Student: What is the target?

Tutor: It is the putative regulatory protein Cha6605_5811, from a bacterium of the Terrabacteria group, possibly just one domain of it. The site combines a largely hydrophobic strand with neighbouring helices and a polar loop.

Student: Here is the target sequence: MVNVGFGNIVSTQRIVAIVSPDSAPIRRNISEARERGQLIDGTYGRRTRAVLIMDSGHVILSAIQPETIASRIQG

And here is the starting minibinder, 77 residues long: SSKKKYKKKVLKLLKRLFGGMFEAIKKAVLKRVAHVETVEELVEELKKGVSLKVEVDGEEFEDIFLGAEALIEIVKQ

The predicted pose of the binder on its target:
């Protein structure tokens, strides 16, 4: 289990990838997840710094940098 | 027996996520594990997940984390 900001806890084993939101393919992935009801916005209005791709197809937005989340997983 | 869709789903998610960059990601993963000699060693290396920097447009790198499921599906290809 890992905290991806503001007490939002996710199962480490279910994370497929953690990426930056800065590229067009990633932004498109976020838009598509929103449309299918699988977007979880965990930023609480702060700037999105990381995008977590879950094996369920859910997409989680975090205000914590990708490398910080990865460090917490690798621990 | 008829539905291992969760495994295929991970690979499909990766290809959808990375698009044209998928081959660069695969190459980086294979390079990271090129020194590993046994399946047992490979499994232990992949369990923690891997952080990669991948070249984009010839000059840029992005920090990408791949979890164990993603790594296993990439290596099995």
């Amino acid at each position: 289990m890992v905290n991806v900001g503001f007490g939002n806890i996710v199962s480490t084993q279910r994370i497929v990838a953690i990426v930056s939101p800065d590229s067009a393919p990633i932004r498109r992935n976020i838009s598509e997840a929103r449309e299918r009801g699988q977007l979880i916005d965990g930023t609480y209005g702060r700037r999105t710094r990381a995008v977590l791709i879950m094996d369920s197809g859910h997409v989680i937005l975090s205000a914590i940098q990708p490398e910080t989340i990865a460090s917490r997983i690798q621990g | 027996s008829s539905k291992k869709k969760y495994k295929k789903k991970v690979l499909k998610l990766l290809k959808r996520l990375f698009g044209g960059m998928f081959e660069a990601i695969k190459k980086a993963v294979l390079k990271r594990v090129a020194h590993v000699e046994t399946v047992e060693e490979l499994v232990e290396e992949l369990k923690k997940g891997v952080s990669l920097k991948v070249e984009v447009d010839g000059e840029e790198f992005e920090d990408i984390f791949l979890g164990a499921e993603a790594l296993i599906e990439i290596v099995k290809q």

Tutor: All structures and outcomes here are a model's predictions, plausible but untested by experiment. Each mutant is compared with the parent sequence, the best design so far. Residues belong to the binder unless I call them the target's.

Student: Does the binder bind the target better with R16L/F65I?

Tutor: No, it is predicted to bind far worse. In the parent, Phe65 pairs its backbone with target Ile18 and rests against target Ile18, Ala70, Ile73 and Gln74, while Arg16 sits near the like-charged target Arg36. The mutant has no reliable placement. Isoleucine may not fill the ring's space, though either mutation could be responsible.

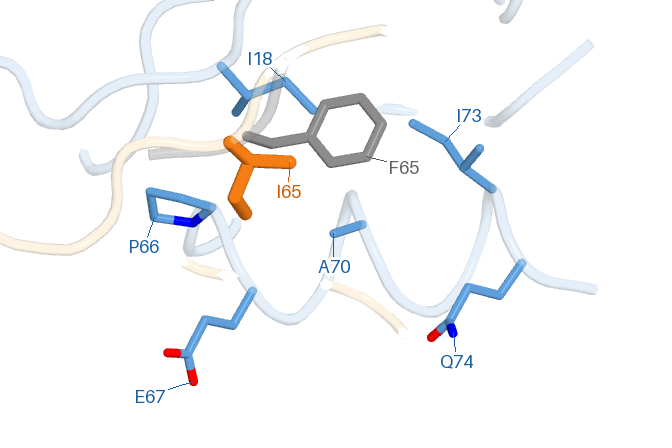
F65I beside target Ile18, Ala70, Ile73 and Gln74, with the old side chain gray, the new one orange and target residues blue. Dashes in these pictures mark polar contacts in a single prediction; only those that persist from model to model count as bonds in the text.

Student: How does F18W/G67S compare with the parent sequence in affinity?

Tutor: It falls short in the prediction. Phe18 lies against target Val19, whereas the bigger tryptophan only grazes that area. Ser67 keeps glycine's backbone hydrogen bond to target Val16 and adds contact there, but Gly49 loses its bond to target Gln74. The binder may sit less snugly.

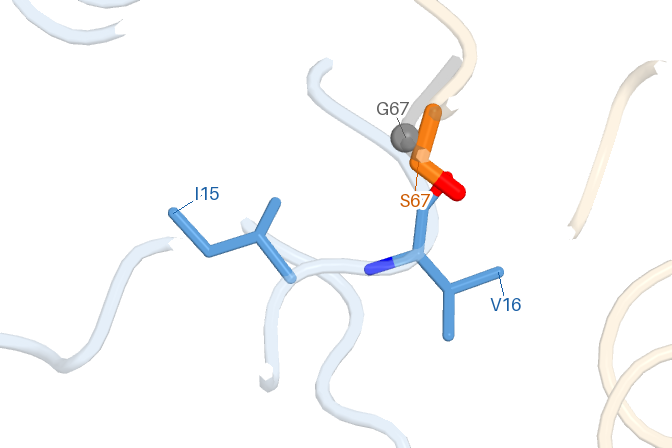
G67S with target Ile15 and Val16.

Student: Would K48R/L66K disrupt binding?

Tutor: Yes, severe disruption is predicted, with no dependable docking. Lys48 only brushes target Ile73 and Gln74, and Leu66 skims target Val16 and Ala17. Such light contacts explain little, although a charge at 66 could unsettle the binder's own strand.

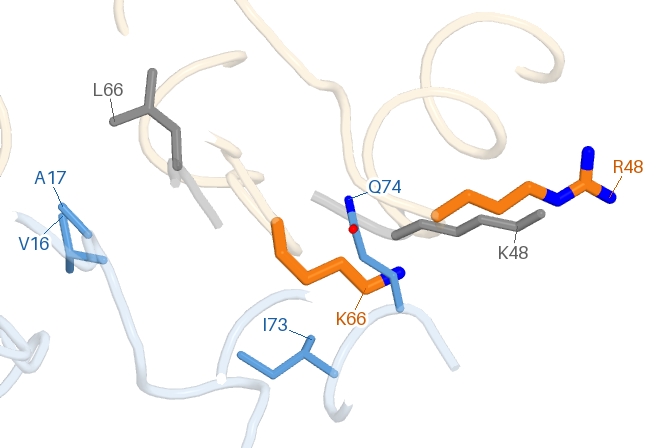
L66K/K48R laid onto the earlier design's pose, with target Val16, Ala17, Ile73 and Gln74.

Student: Would you expect S51H/I64Y to help the binder engage?

Tutor: No, it should hinder engagement greatly. Ile64 nestles against target Val19, and Ser51 is just within reach of target Ala70 and Gln74. The model cannot settle on a complex for the mutant. Both replacements are bulkier, so crowding is plausible.

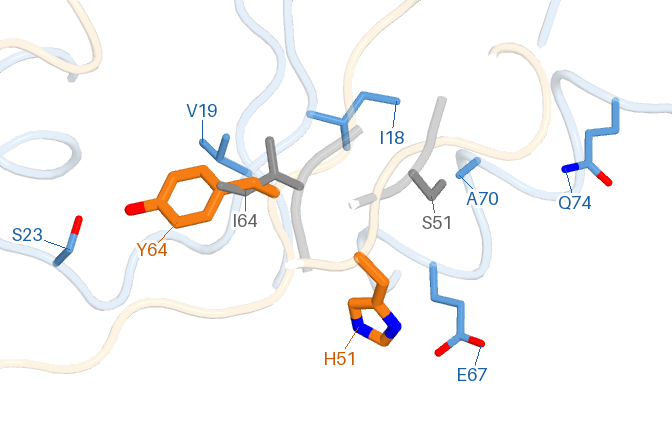
I64Y/S51H with target Ile18, Val19, Ala70 and Gln74.

Student: Is binding impaired by G67E/E69R?

Tutor: Yes, badly impaired in the prediction, which finds no convincing fit. Glu69 lies near target Asp55, so arginine looks attractive on charge alone. But Gly67 hydrogen-bonds to the backbone of target Val16, and a long acidic side chain may not fit there, masking any benefit.

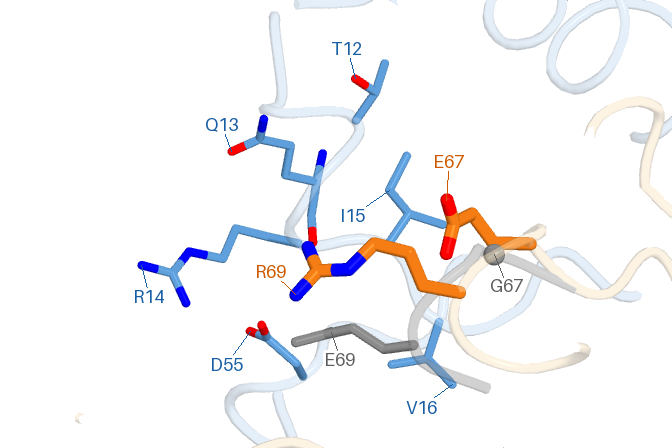
E69R/G67E with target Arg14, Val16 and Asp55.

Student: How is binding affected by K48Q/S51D?

Tutor: Negatively, according to the model. Gln48 makes fuller contact with target Gln74 than lysine does, Asp51 stays as peripheral as serine, and Asp63 gains contact with target Pro66. Those contacts don't explain the decline.

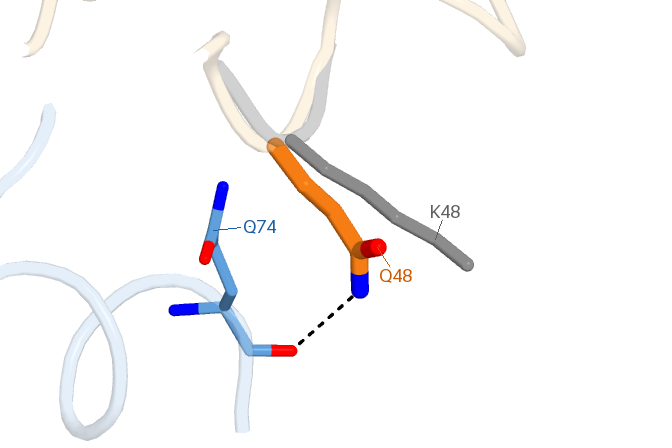
K48Q with target Gln74.

Student: Does R16W/L66N give better binding?

Tutor: No, predicted binding is far worse, and the binder's position becomes uncertain. The mutant removes Arg16's charge near target Arg36, but puts a large ring beside that polar helix. It also makes Leu66, at the edge of target Val16 and Ala17, polar. Either could be costly.

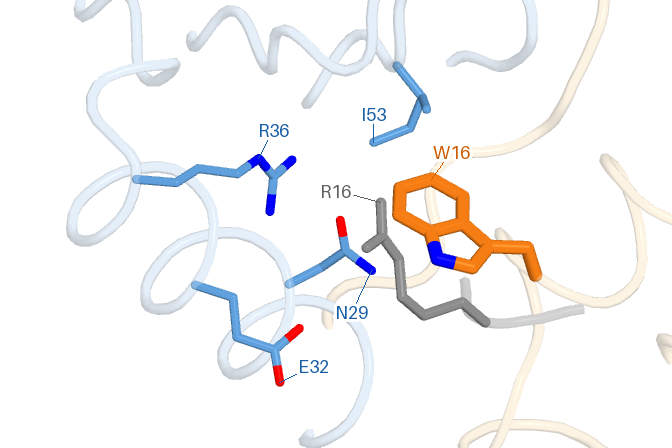
R16W laid onto the earlier design's pose, with target Asn29, Glu32, Arg36 and Ile53.

Student: How does L13E/E69D measure up against the parent sequence?

Tutor: Its predicted affinity falls far short, with no trustworthy complex. Leu13 and Glu69 both touch target Asp55. The mutant keeps an acid at 69 and adds another at 13, which probably concentrates too much negative charge there.

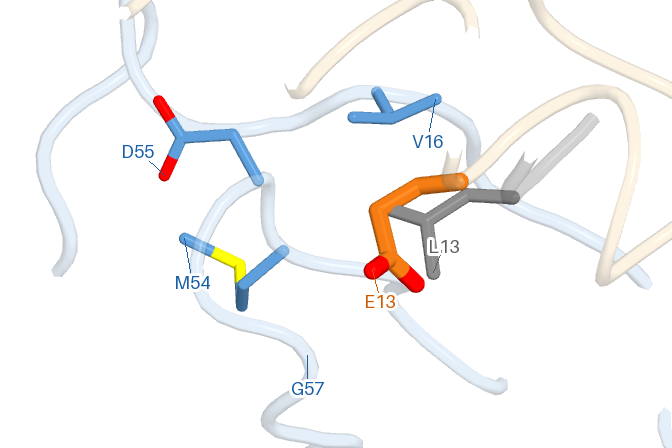
L13E with target Val16, Met54, Asp55 and Gly57.

Student: Would R16K/D63N disrupt binding?

Tutor: No, it is predicted to enhance binding. Where Arg16 has only an unfavourable neighbour in target Arg36, Lys16 forms a salt bridge with target Glu32. Asp63 is near the like-charged target Glu67, whereas neutral Asn63 settles against it. Lys48 also gains contact with target Gln74. Both mutations plausibly improve the charge match, though their shares can't be separated. This mutant becomes the parent sequence.

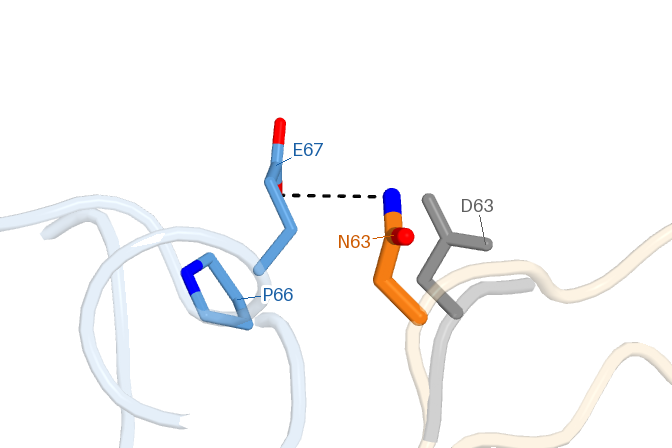
D63N with target Pro66 and Glu67.

Student: Should Y6E/N63V help engagement?

Tutor: No, it should be a major hindrance. Tyr6 touches and hydrogen-bonds to target Asp55; Glu6 instead forms a salt bridge with target Arg14. Val63 contacts target Val19 rather than target Glu67. Meanwhile, Phe18 loses target Val19, and Lys48 and Gly49 lose target Gln74. The binder seems to shift, giving up more than it gains.

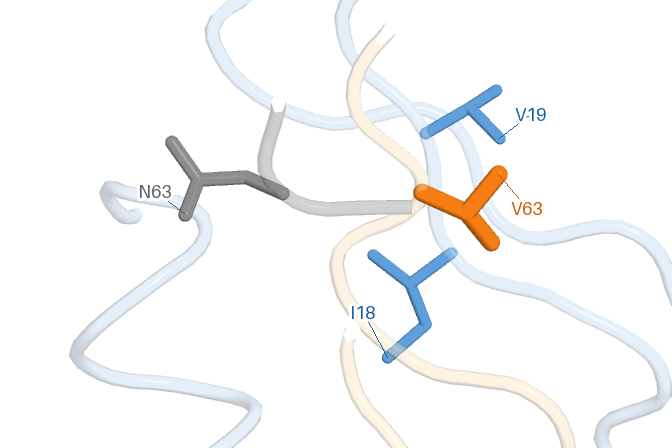
N63V with target Ile18 and Val19, the old binder laid onto the new pose.

Student: Does F18W/F61S impair binding?

Tutor: Yes, heavily, as modelled, and no clear docking emerges. The parent's Phe18 meets target Val19, while Phe61 only grazes target Ser23. Both Trp18 mutants fare poorly, suggesting that the ring is too large, but losing Phe61 could also weaken the binder's fold.

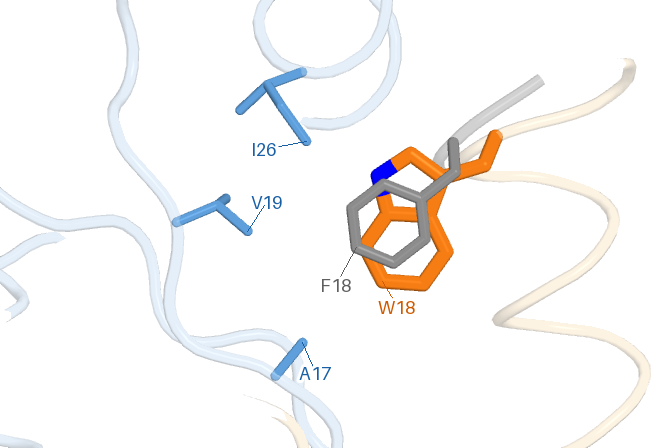
F18W with target Ala17, Val19 and Ile26.

Student: What does F65V/E69D do to binding?

Tutor: The predicted effect is strongly negative, leaving no credible pose. Valine is much smaller than Phe65 and probably cannot span from target Ile18 to target Ile73. Asp69 keeps a negative charge by target Asp55 on a shorter side chain, and may contribute too.

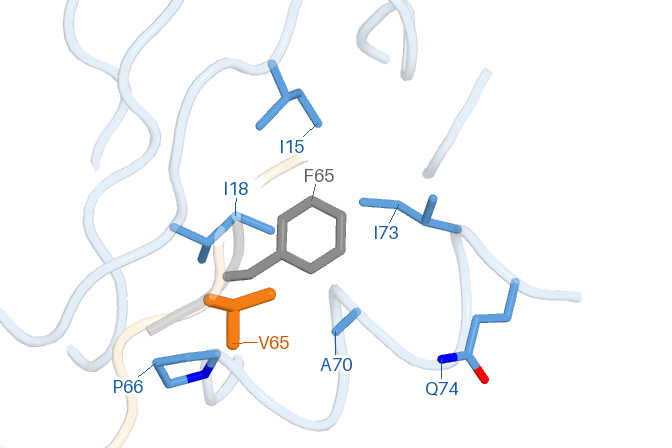
F65V with target Ile18, Ala70, Ile73 and Gln74.

Student: Is binding better with F65E/A70V?

Tutor: No, it is computed to be far worse, without a reliable arrangement. Glutamate would put a charge in the largely hydrophobic patch that Phe65 covers. Ala70 already touches target Val16, so valine may be too big there.

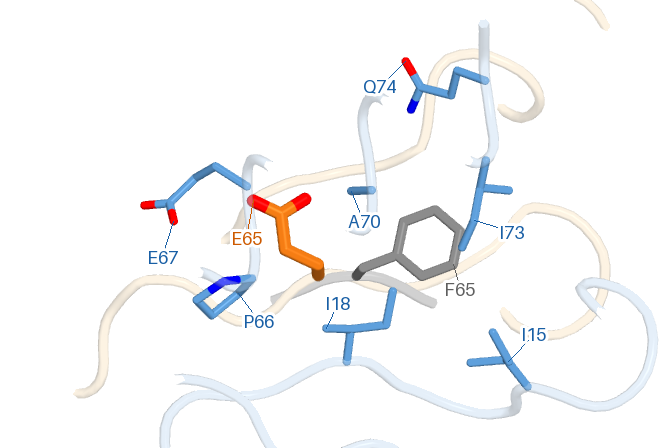
F65E with target Ile15, Ile18, Ala70 and Ile73.

Student: Where does L13Y/F65G stand relative to the parent sequence?

Tutor: Far below it in predicted affinity, again with uncertain placement. Tyrosine adds bulk where Leu13 meets target Asp55, and glycine removes the Phe65 side chain entirely. Isoleucine, valine, glutamate and glycine at 65 all accompany large losses, which suggests the ring matters, though each comes with another mutation.

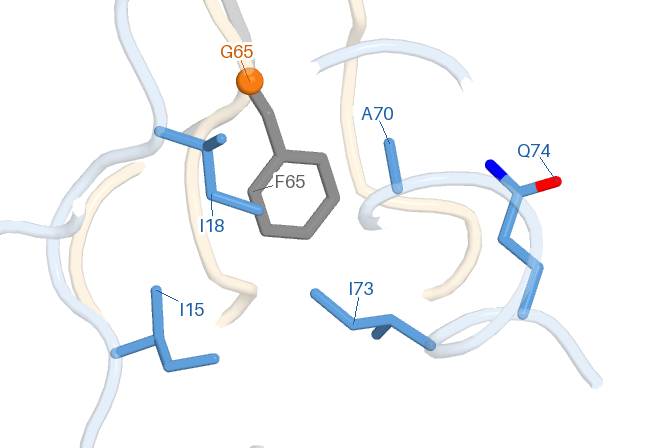
F65G with target Ile15, Ile18, Ala70 and Ile73.

Student: Would K48N/E73A disrupt binding?

Tutor: No, the model predicts a large enhancement. Asn48 touches target Gln74, as Lys48 does in the parent, and neither Glu73 nor Ala73 has a lasting target contact. Elsewhere, Phe65 gains contact with target Ile15, and Glu69 is no longer close to the like-charged target Asp55. The binder may seat itself better, but the contacts don't reveal which mutation does it. Both are carried into the new parent sequence.

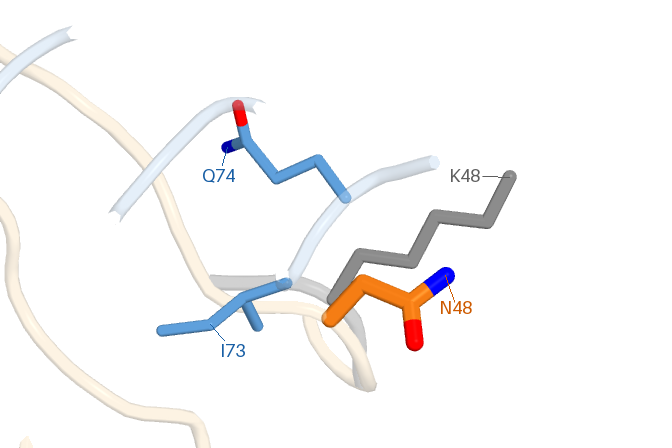
K48N with target Ile73 and Gln74.

Student: Would you expect K9R/L66A to help?

Tutor: No, it should hinder binding severely, and the model offers no firm pose. Lys9 hydrogen-bonds to the backbone of target Asp55 and leans on target Ser56, where arginine's broader tip may fit poorly. Leu66 hardly reaches the target, yet lysine, asparagine and alanine there all accompany large losses, so it may support the binder's structure.

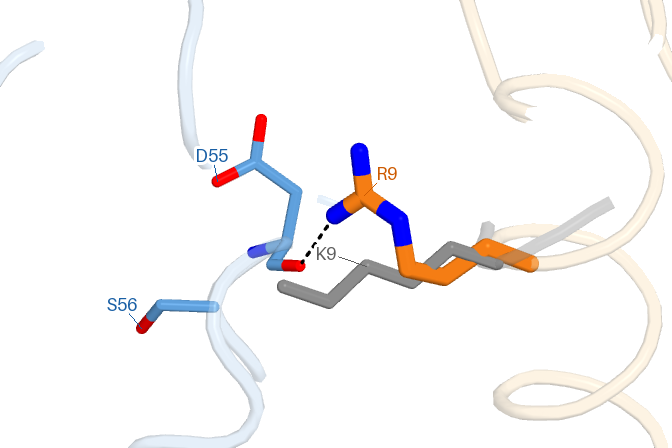
K9R with target Asp55 and Ser56.

Student: Is binding impaired by L17M/G49N?

Tutor: Yes, greatly, in the prediction. Leu17 fits among target Val19, Ile26, Asn29 and Ile53. Methionine keeps the latter pair and gains a backbone hydrogen bond to target Asn29, but loses target Val19 and Ile26. Asn49 lacks glycine's backbone bond to target Gln74, and Asn48 loses that residue too. Phe18 and Phe61 pick up contacts, apparently too little to compensate.

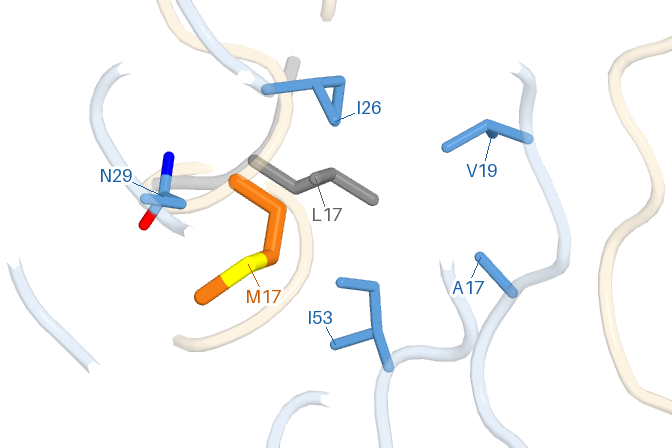
L17M with target Val19, Ile26, Asn29 and Ile53.

Student: How does N48S/A70Y affect binding?

Tutor: Very negatively, by prediction, with no convincing complex. Serine shortens the side chain that meets target Gln74, and tyrosine puts a large ring where Ala70 touches target Val16. Together with the Val70 mutant, this hints at little spare room at 70.

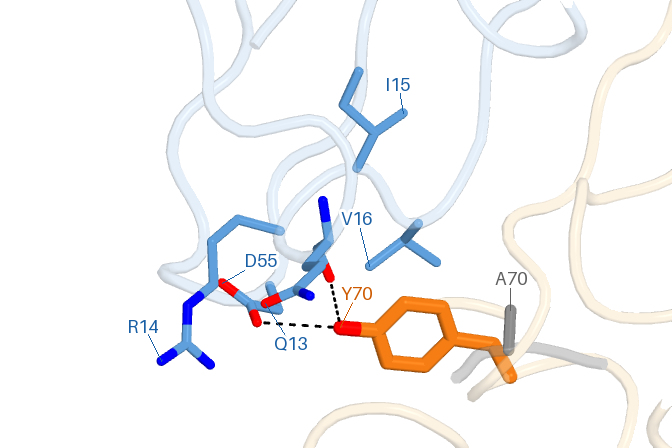
A70Y with target Arg14, Ile15, Val16 and Asp55.

Student: Which design is best overall?

Tutor: The one carrying R16K/K48N/D63N/E73A, predicted to bind far better than the start, with a confidently modelled interface. Its sequence is: SSKKKYKKKVLKLLKKLFGGMFEAIKKAVLKRVAHVETVEELVEELKNGVSLKVEVDGEEFENIFLGAEALIAIVKQ

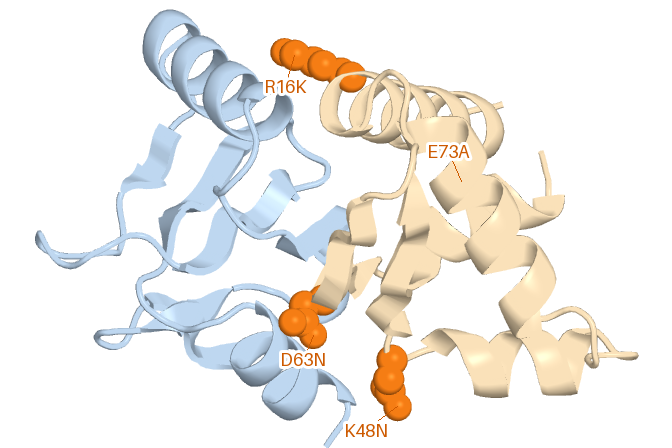
The whole final complex, with the target pale blue, the binder pale orange and side chains that differ from the start as orange spheres.

Student: So what does this target want from a binder?

Tutor: The predictions favor backbone pairing with the target's strand, through Phe65 to target Ile18 and Gly67 to target Val16, surrounded by closely fitted hydrophobic side chains. That means phenylalanine at 65 reaching target Ile73, leucine at 17 against target Ile26 and Ile53, Phe18 on target Val19, and Leu14 and a small Ala70 by target Val16.

Around the rim, they favor Tyr6, Lys9 and Leu13 at the target's Asp55 loop, lysine at 16 for target Glu32, and neutral asparagine at 63 beside target Glu67. Asn48 and Gly49 meet target Gln74, with alanine at 73 away from the interface.

They argue against losing the ring at 65, adding bulk at 18, 64, 67 or 70, replacing Leu66, and placing more acid near target Asp55. Since every mutant changes two positions, these preferences are inferences rather than isolated effects.